Substitutions in a minibinder against a periplasmic or secreted lipoprotein

The target is a periplasmic or secreted lipoprotein, and the sequence used here may be a single domain of it. The site runs across its strands and loops and onto a helical segment.

Target sequence: MKSYSSREVIEILKADGWYEVAVVGSHHQFKHPTKPGRVTVKHPTKDIPPKTLKSIEKQAGLRFK

Starting minibinder, 93 residues: SNVEDLGLSKEEMVQWFVDIINNFVADMEEEPSQKNLREARYDLREGARHLKKLGVDVSAGLDEAFAGFTEKTSADVIEATLLNILRAEVAKQ

Co-folded model of the target and the binder:
């Protein structure tokens, strides 16, 4: 699995229609106008851990490859 | 109050707090460091402020936990400690 930065992940989320609704500490929360749930991204992060990237994929309904 | 009102339900904020915990656990699994400890302490304190407004007060438990965590503390211990604190406070509801 390729290593992704939080900047890269946020760009992908925004391209899919996710938008930022809140920040707590370094954790940014995103919502989607038609998808349920939320996505949480710690930013900035140079190299997102693989487990965290899998969690973001699950939250967003996306694959990052 | 003048603290940002996130408009989240208790359940949504608890879920977000779990996301912050899981990210911290993953960070420490990948790279144990003082930097990851400091960042997580800040992030969880910020999350705890919002949970407290919703009736879930994890502040004292977090302070005690982080007084004991070091970069040598295993990710499994971090996970169990923090999730137990959160679960105990949620159960009082």
């Amino acid at each position: 699995m390729k290593s992704y930065s939080s900047r890269e992940v946020i760009e992908i989320l925004k391209a899919d229609g996710w938008y930022e609704v809140a920040v707590v500490g370094s954790h940014h929360q995103f919502k989607h106008p038609t998808k349920p749930g939320r996505v949480t991204v710690k930013h900035p992060t140079k190299d997102i851990p693989p487990k965290t990237l899998k969690s973001i994929e699950k939250q967003a309904g996306l694959r990052f490859k | 109050s003048n603290v940002e009102d996130l408009g989240l339900s208790k359940e949504e904020m608890v879920q977000w707090f779990v996301d912050i915990i899981n990210n911290f656990v993953a960070d420490m699994e990948e790279e144990p460091s003082q930097k990851n400890l400091r960042e997580a302490r800040y992030d969880l304190r910020e999350g705890a402020r919002h949970l407290k407004k919703l009736g879930v007060d994890v502040s004292a438990g977090l302070d005690e936990a982080f007084a004991g965590f070091t970069e040598k503390t295993s990710a499994d211990v971090i996970e169990a400690t923090l999730l137990n604190i959160l679960r105990a406070e949620v159960a009082k509801q």

On the target, the stretch from V21 to Q29 includes a loop at G25 and S26, flanked by V24 and H27. The site continues through R38, T40 and K42 to P49, K51, T52 and Q59, mixing small nonpolar surfaces with hydrogen-bonding groups and positive charges. The binder meets it with its first two helices. All structures and binding effects described here are computed, and none has been measured in a laboratory.

The first trial changes D to H at position 19, in the binder's first helix, and the modelled interface improves. The aspartate makes a salt bridge with target R38 and hydrogen bonds to T40 and Q59, whereas the histidine rests against T40 and Q59. Binder W16 also gains a hydrogen bond to target T40, while binder E12 loses its salt bridge with target K31. The ring's packing may compensate for the lost polar contacts. This variant becomes the working design, which is replaced only when a trial improves on it.

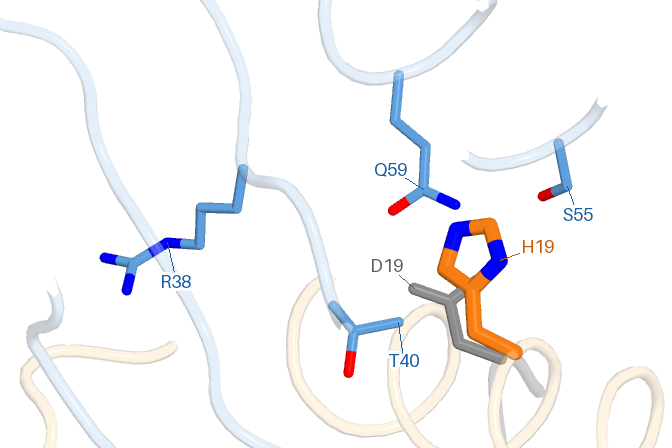
D to H at position 19, with the old side chain gray, the new one orange and target R38, T40, S55 and Q59 blue. Throughout, dashed lines are the polar contacts of just the one model drawn; some don't hold up in repeat predictions, and the text doesn't count them.

Trial 2, L to P at position 8, has a strongly negative predicted effect. This loop leucine lies against target R38, which proline hardly reaches, and binder W16 loses contact with target V23. Proline may also constrain the loop unfavorably, and the leucine stays.

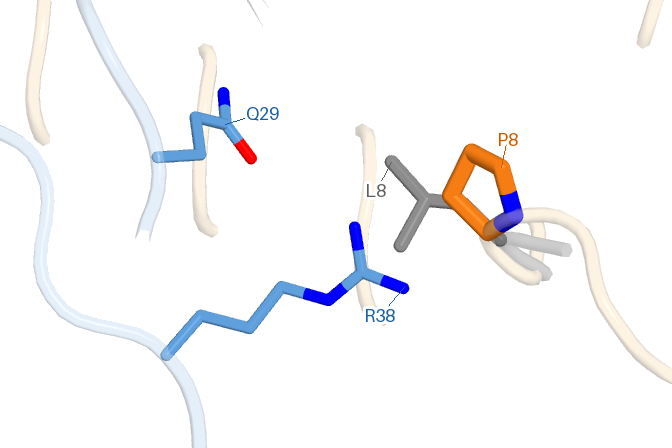
L to P at position 8, with target Q29 and R38.

In trial 3, N to H at position 23 is predicted to be deleterious. Both residues hydrogen-bond from the first helix to target H27, and the histidine adds packing against H27, T40 and T52, although binder W16 comes away from target V23. The local contacts do not explain the result. One possibility is that the new ring fits poorly with binder H19, a helical turn away.

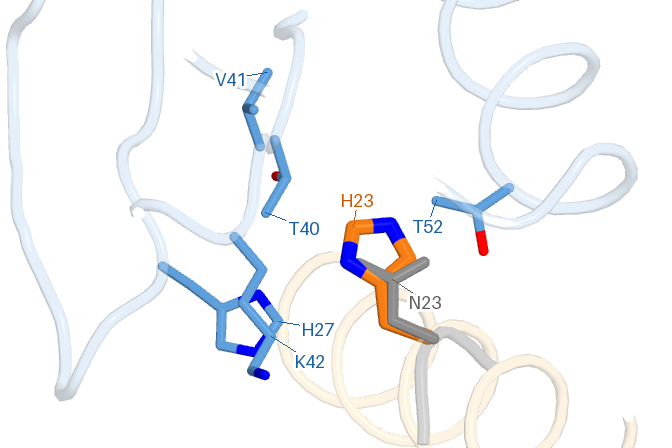
N to H at position 23, with target H27, T40, V41, K42 and T52.

Trial 4 substitutes E to V at position 39, in the second helix, and predicted affinity is much lower. The glutamate pairs with target K42, while valine only grazes K42 and S26. Hydrogen bonds from binder W16 to target T40 and from binder N23 to target H27 disappear too. A short, branched, nonpolar side chain seems ill suited to this polar patch.

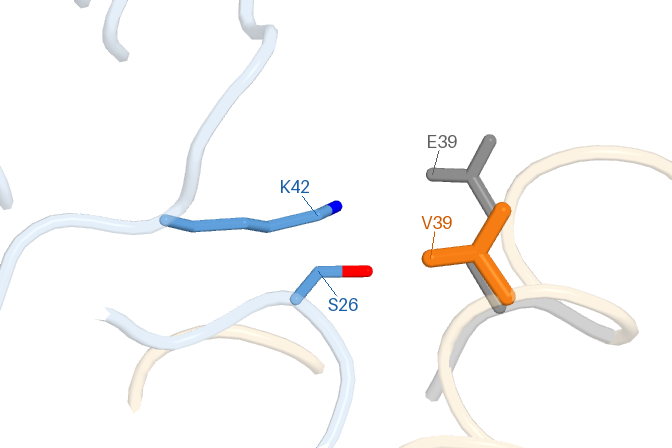
E to V at position 39, with target S26 and K42.

With W to F at position 16, trial 5 gives higher predicted affinity. The smaller ring, on the first helix, keeps its packing with target V24, H27, Q29 and T40 but gives up A22, V23 and the hydrogen bond to T40. Binder H19 now bonds to that threonine, binder E12 pairs with target R38, and binder I20 reaches target V24. Phenylalanine may let its neighbors settle more closely, and it joins H19 in the working design.

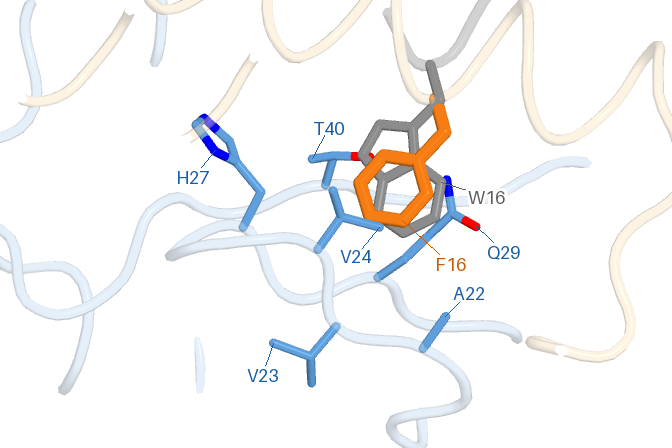
W to F at position 16, with target A22, V23, V24, H27, Q29 and T40.

Trial 6 changes G to D at position 47, in the second helix, and the modelled interface deteriorates sharply. The glycine sits just within reach of target V24. The aspartate variant cannot be placed reliably on the target, so its contacts are unknown, though adding bulk and charge beside a valine is a plausible cause.

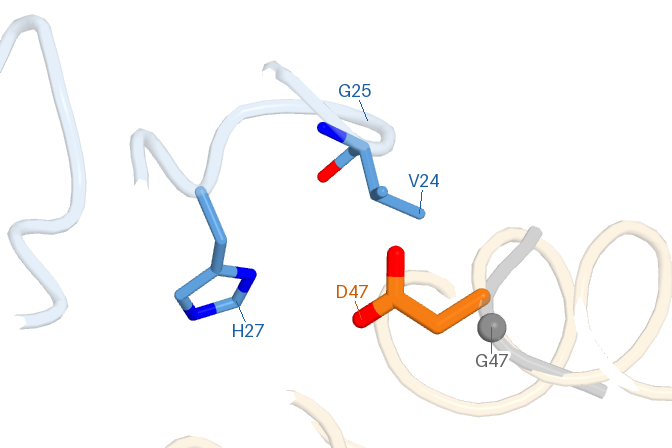
G to D at position 47, with target V24, G25 and H27.

Y to S at position 42, in trial 7, is predicted to be neutral. The tyrosine, on the second helix, lies over target G25, and serine makes no lasting contact. Other packing shifts, with binder F16 gaining target A22 and V23 and binder H50 losing target V24. The tyrosine appears dispensable, but a neutral substitution is not carried forward.

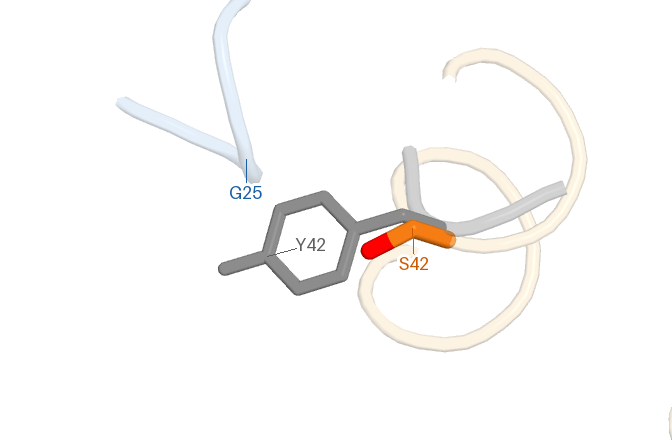
Y to S at position 42, with target G25.

For trial 8, E to F at position 29, the predicted effect is negative. A salt bridge from the first helix to target K51 gives way to a ring lying against that lysine, and binder H19 loses contact with target Q59. Nonpolar packing seems a poor replacement for the charge pair.

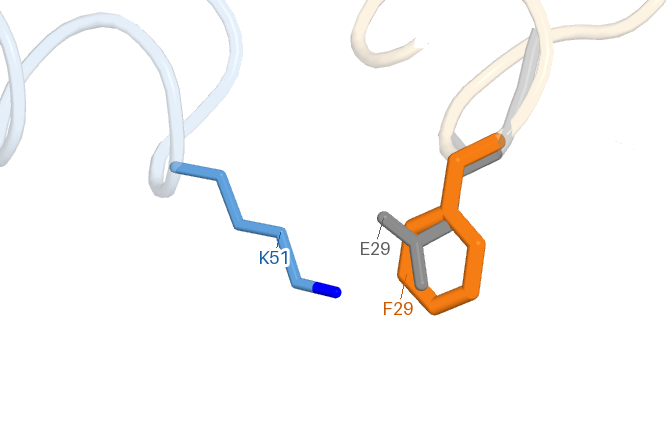
E to F at position 29, with target K51.

Trial 9, Q to K at position 34, leaves predicted affinity about the same. Neither side chain engages the target consistently from this part of the second helix, which probably explains why the added charge matters little.

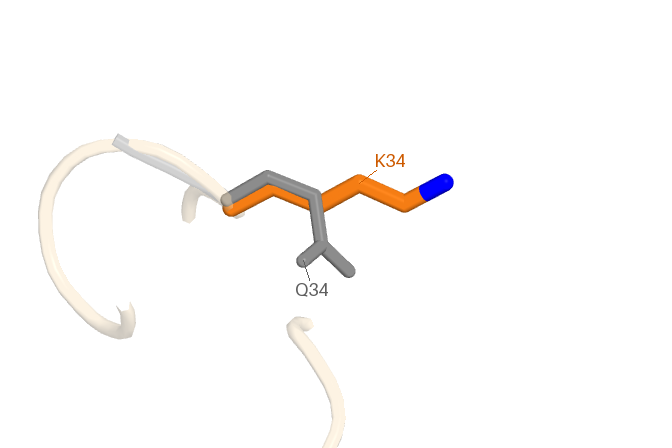
Q to K at position 34, with no target residue near enough to be drawn.

Trial 10 combines E to D at position 30 with D to E at position 43, and the pair is predicted to be strongly deleterious. Binder residue 30, on the first helix, still touches target P49. The longer residue 43, on the second, keeps the hydrogen bonds to target S26 and H27 and adds packing on G25 and S26, while binder Y42 loses target G25. These modest changes do not account for so large an effect, and neither substitution can be blamed alone.

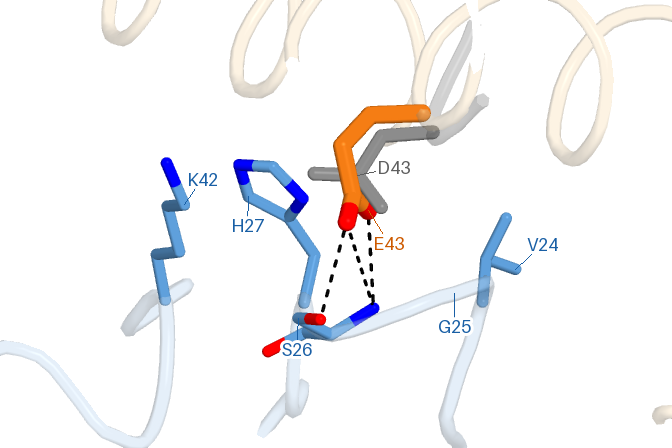
D to E at position 43, with target V24, G25, S26, H27 and K42.

Trial 11 makes H to D at position 19 together with N to H at position 23, and the modelled interface improves. The restored aspartate hydrogen-bonds to target Q59 as well as T40. Binder H23 keeps the asparagine's bond to target H27 and extends its packing to T40 and T52. Since H23 is unfavorable alongside H19 in trial 3, the two binder positions may be coupled, with one histidine suiting the site better than two. Position 16 has also changed since then, so this remains an inference. The working design now carries F16, D19 and H23.

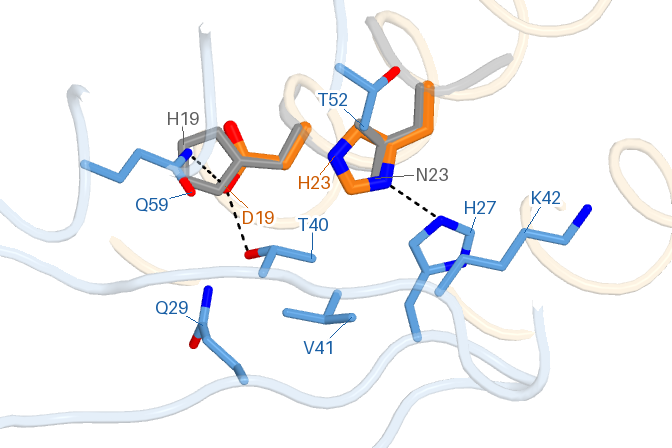
H to D at position 19 and N to H at position 23, with target residues including H27, T40, T52 and Q59.

In trial 12, F to A at position 16 is predicted to be neutral. Alanine loses the ring's packing on target V24, H27, Q29 and T40, and only brushes Q29 and R38. Binder L6 and L8 gain contact with target A22, however, and binder E12 switches from target R38 to K31. That rearrangement may offset the missing ring. The working design keeps F16.

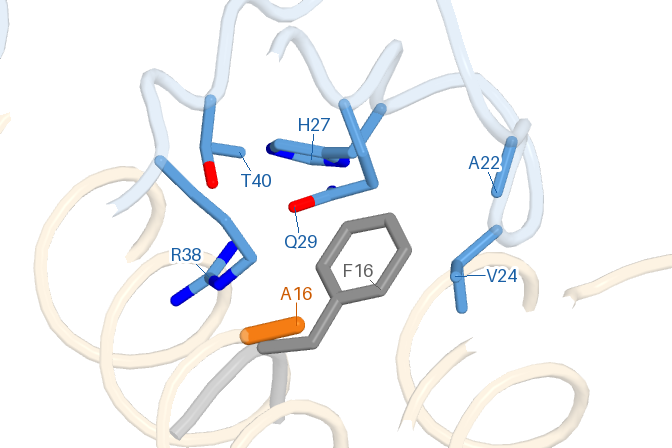
F to A at position 16, with target A22, V24, H27, Q29, R38 and T40.

Trial 13 changes E to R at position 39, with little change in predicted affinity. The salt bridge is gone and a like charge sits near target K42, but the arginine packs along that lysine and hydrogen-bonds to target S26 and the backbone of P44. Taken with the valine result, this suggests that reach and polar contacts matter more here than the sign of the charge.

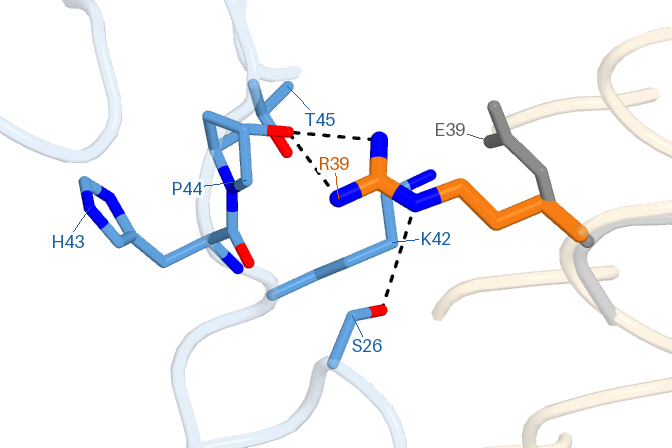
E to R at position 39, with target S26, K42, H43, P44 and T45.

Trial 14 pairs V to E at position 3 with E to I at position 46, and the predicted effect is neutral. Position 3, in a loop, has no persistent target contact in either form. On the second helix, residue 46 trades target G25 for V24, a natural partner for isoleucine. Binder H23 and A26 also gain packing on target V41 and P49, respectively, but the added contacts bring no net advantage.

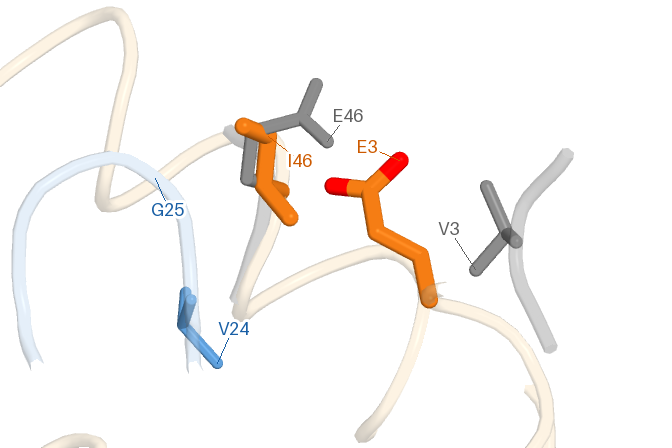
V to E at position 3 and E to I at position 46, with target V24 and G25.

In trial 15, L to V at position 6 and I to V at position 20 together give lower predicted affinity. Loop residue 6 only skims target V21 to V24 either way. Shortening residue 20, on the first helix, preserves contact with target H27 but loses V24, which binder M13 now touches. The lost reach is a plausible cause, although the two substitutions are not tested separately.

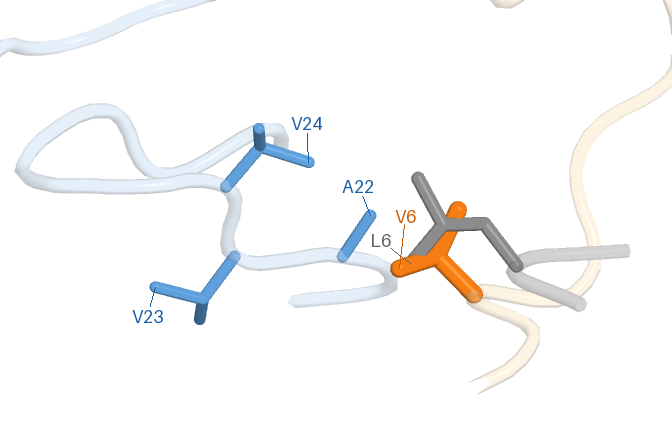
L to V at position 6, with target A22, V23 and V24.

Trial 16, D to Y at position 27, is predicted to be deleterious. The aspartate on the first helix forms a salt bridge with target K42, while tyrosine lies against target T45 and P49 instead. As at position 29, aromatic packing apparently fails to repay the loss of a charge pair.

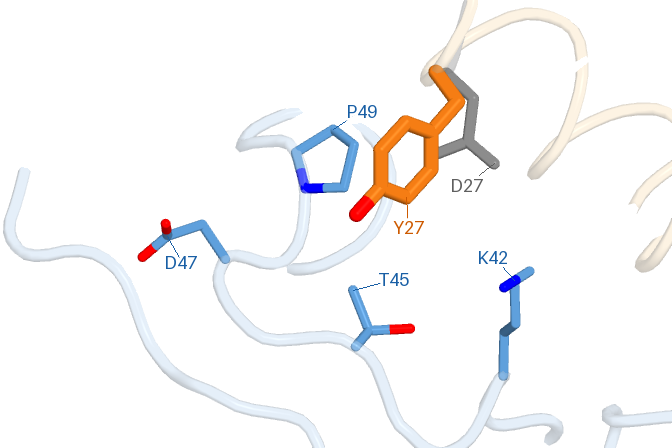
D to Y at position 27, with target K42, T45, D47 and P49.

With G to F at position 47, in trial 17, the modelled interface deteriorates. The ring makes fuller contact with target V24 than glycine does, but binder I20 loses that valine. Binder D19 trades its hydrogen bond to target Q59 for a salt bridge with R38, and binder E12 moves from target R38 to K31. Bulk here seems to disturb the seating of the first helix.

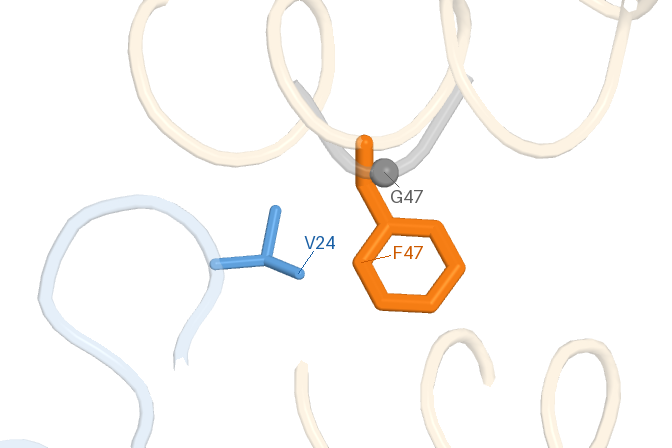
G to F at position 47, with target V24.

Trial 18 makes G to Y at position 47, and predicted affinity is much lower. Again the ring meets target V24, binder I20 loses it, and binder D19 replaces E12 as the partner of target R38. The contacts do not show why tyrosine fares worse than phenylalanine, though its hydroxyl may be awkward to accommodate. All three replacements of this glycine are consistent with a shortage of room.

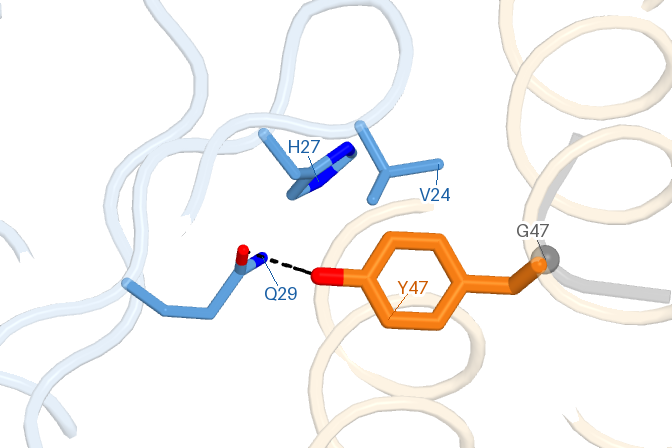
G to Y at position 47, with target V24, H27 and Q29.

Trial 19 combines H to L at position 23 with E to Q at position 29, and the predicted effect is negative. Leucine retains contact with target T40 but loses T52 and both the packing and the hydrogen bond to H27. Glutamine reduces the salt bridge with target K51 to a hydrogen bond, and binder D19 loses its bond to target Q59. Either substitution, or both, could be responsible.

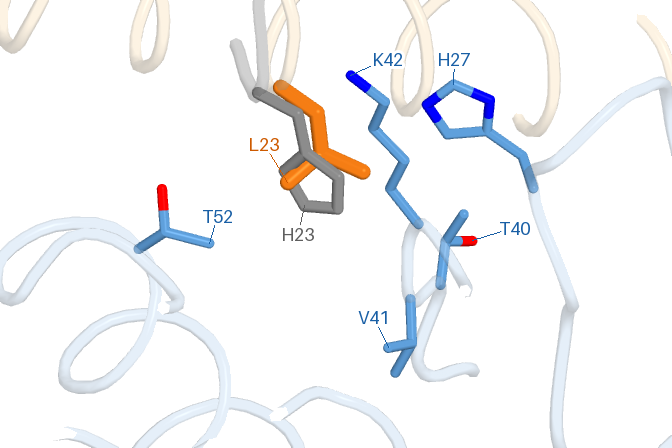
H to L at position 23, with target H27, T40, V41, K42 and T52.

The best design overall is therefore the one from trial 11. It differs from the start only by W to F at position 16 and N to H at position 23, yet its predicted affinity is much higher, and its interface is modelled with confidence.

Final sequence: SNVEDLGLSKEEMVQFFVDIINHFVADMEEEPSQKNLREARYDLREGARHLKKLGVDVSAGLDEAFAGFTEKTSADVIEATLLNILRAEVAKQ

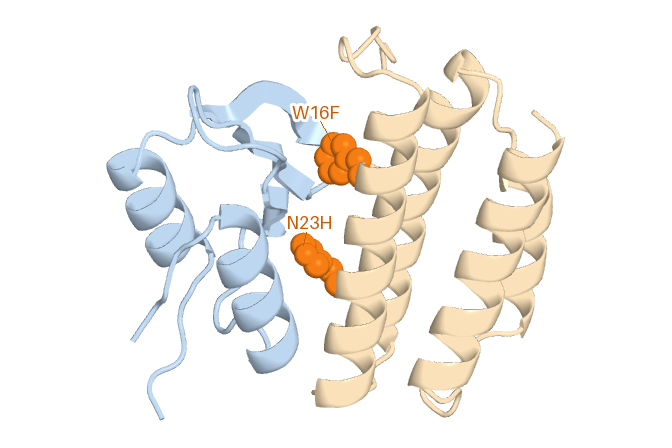
The whole final complex, with the target pale blue, the binder pale orange and the side chains that differ from the start as orange spheres.

The predictions favor a first helix that covers target V24, H27 and T40 with well-fitted side chains. Phenylalanine is preferred to tryptophan at binder position 16, although alanine is tolerated, and isoleucine at 20 spans target V24 and H27. The best combination seen at binder positions 19 and 23 is an aspartate bonding to target T40 and Q59 beside a histidine that both bonds to and packs against target H27. Acidic residues at binder positions 27 and 29 suit target K42 and K51.

On the second helix, the predictions favor a long polar side chain at 39 and glycine at 47, with the aspartate at 43 retained for its hydrogen bonds to target S26 and H27. Binder positions 3, 34, 42 and 46 appear tolerant of the changes tried. The choices to avoid are proline at 8, aromatic rings at 27 or 29, valine at 39, bulk or charge at 47, and probably histidines at both 19 and 23. The paired substitutions at 30 and 43, at 6 and 20, and at 23 and 29 are also disfavored, though their individual contributions remain unresolved.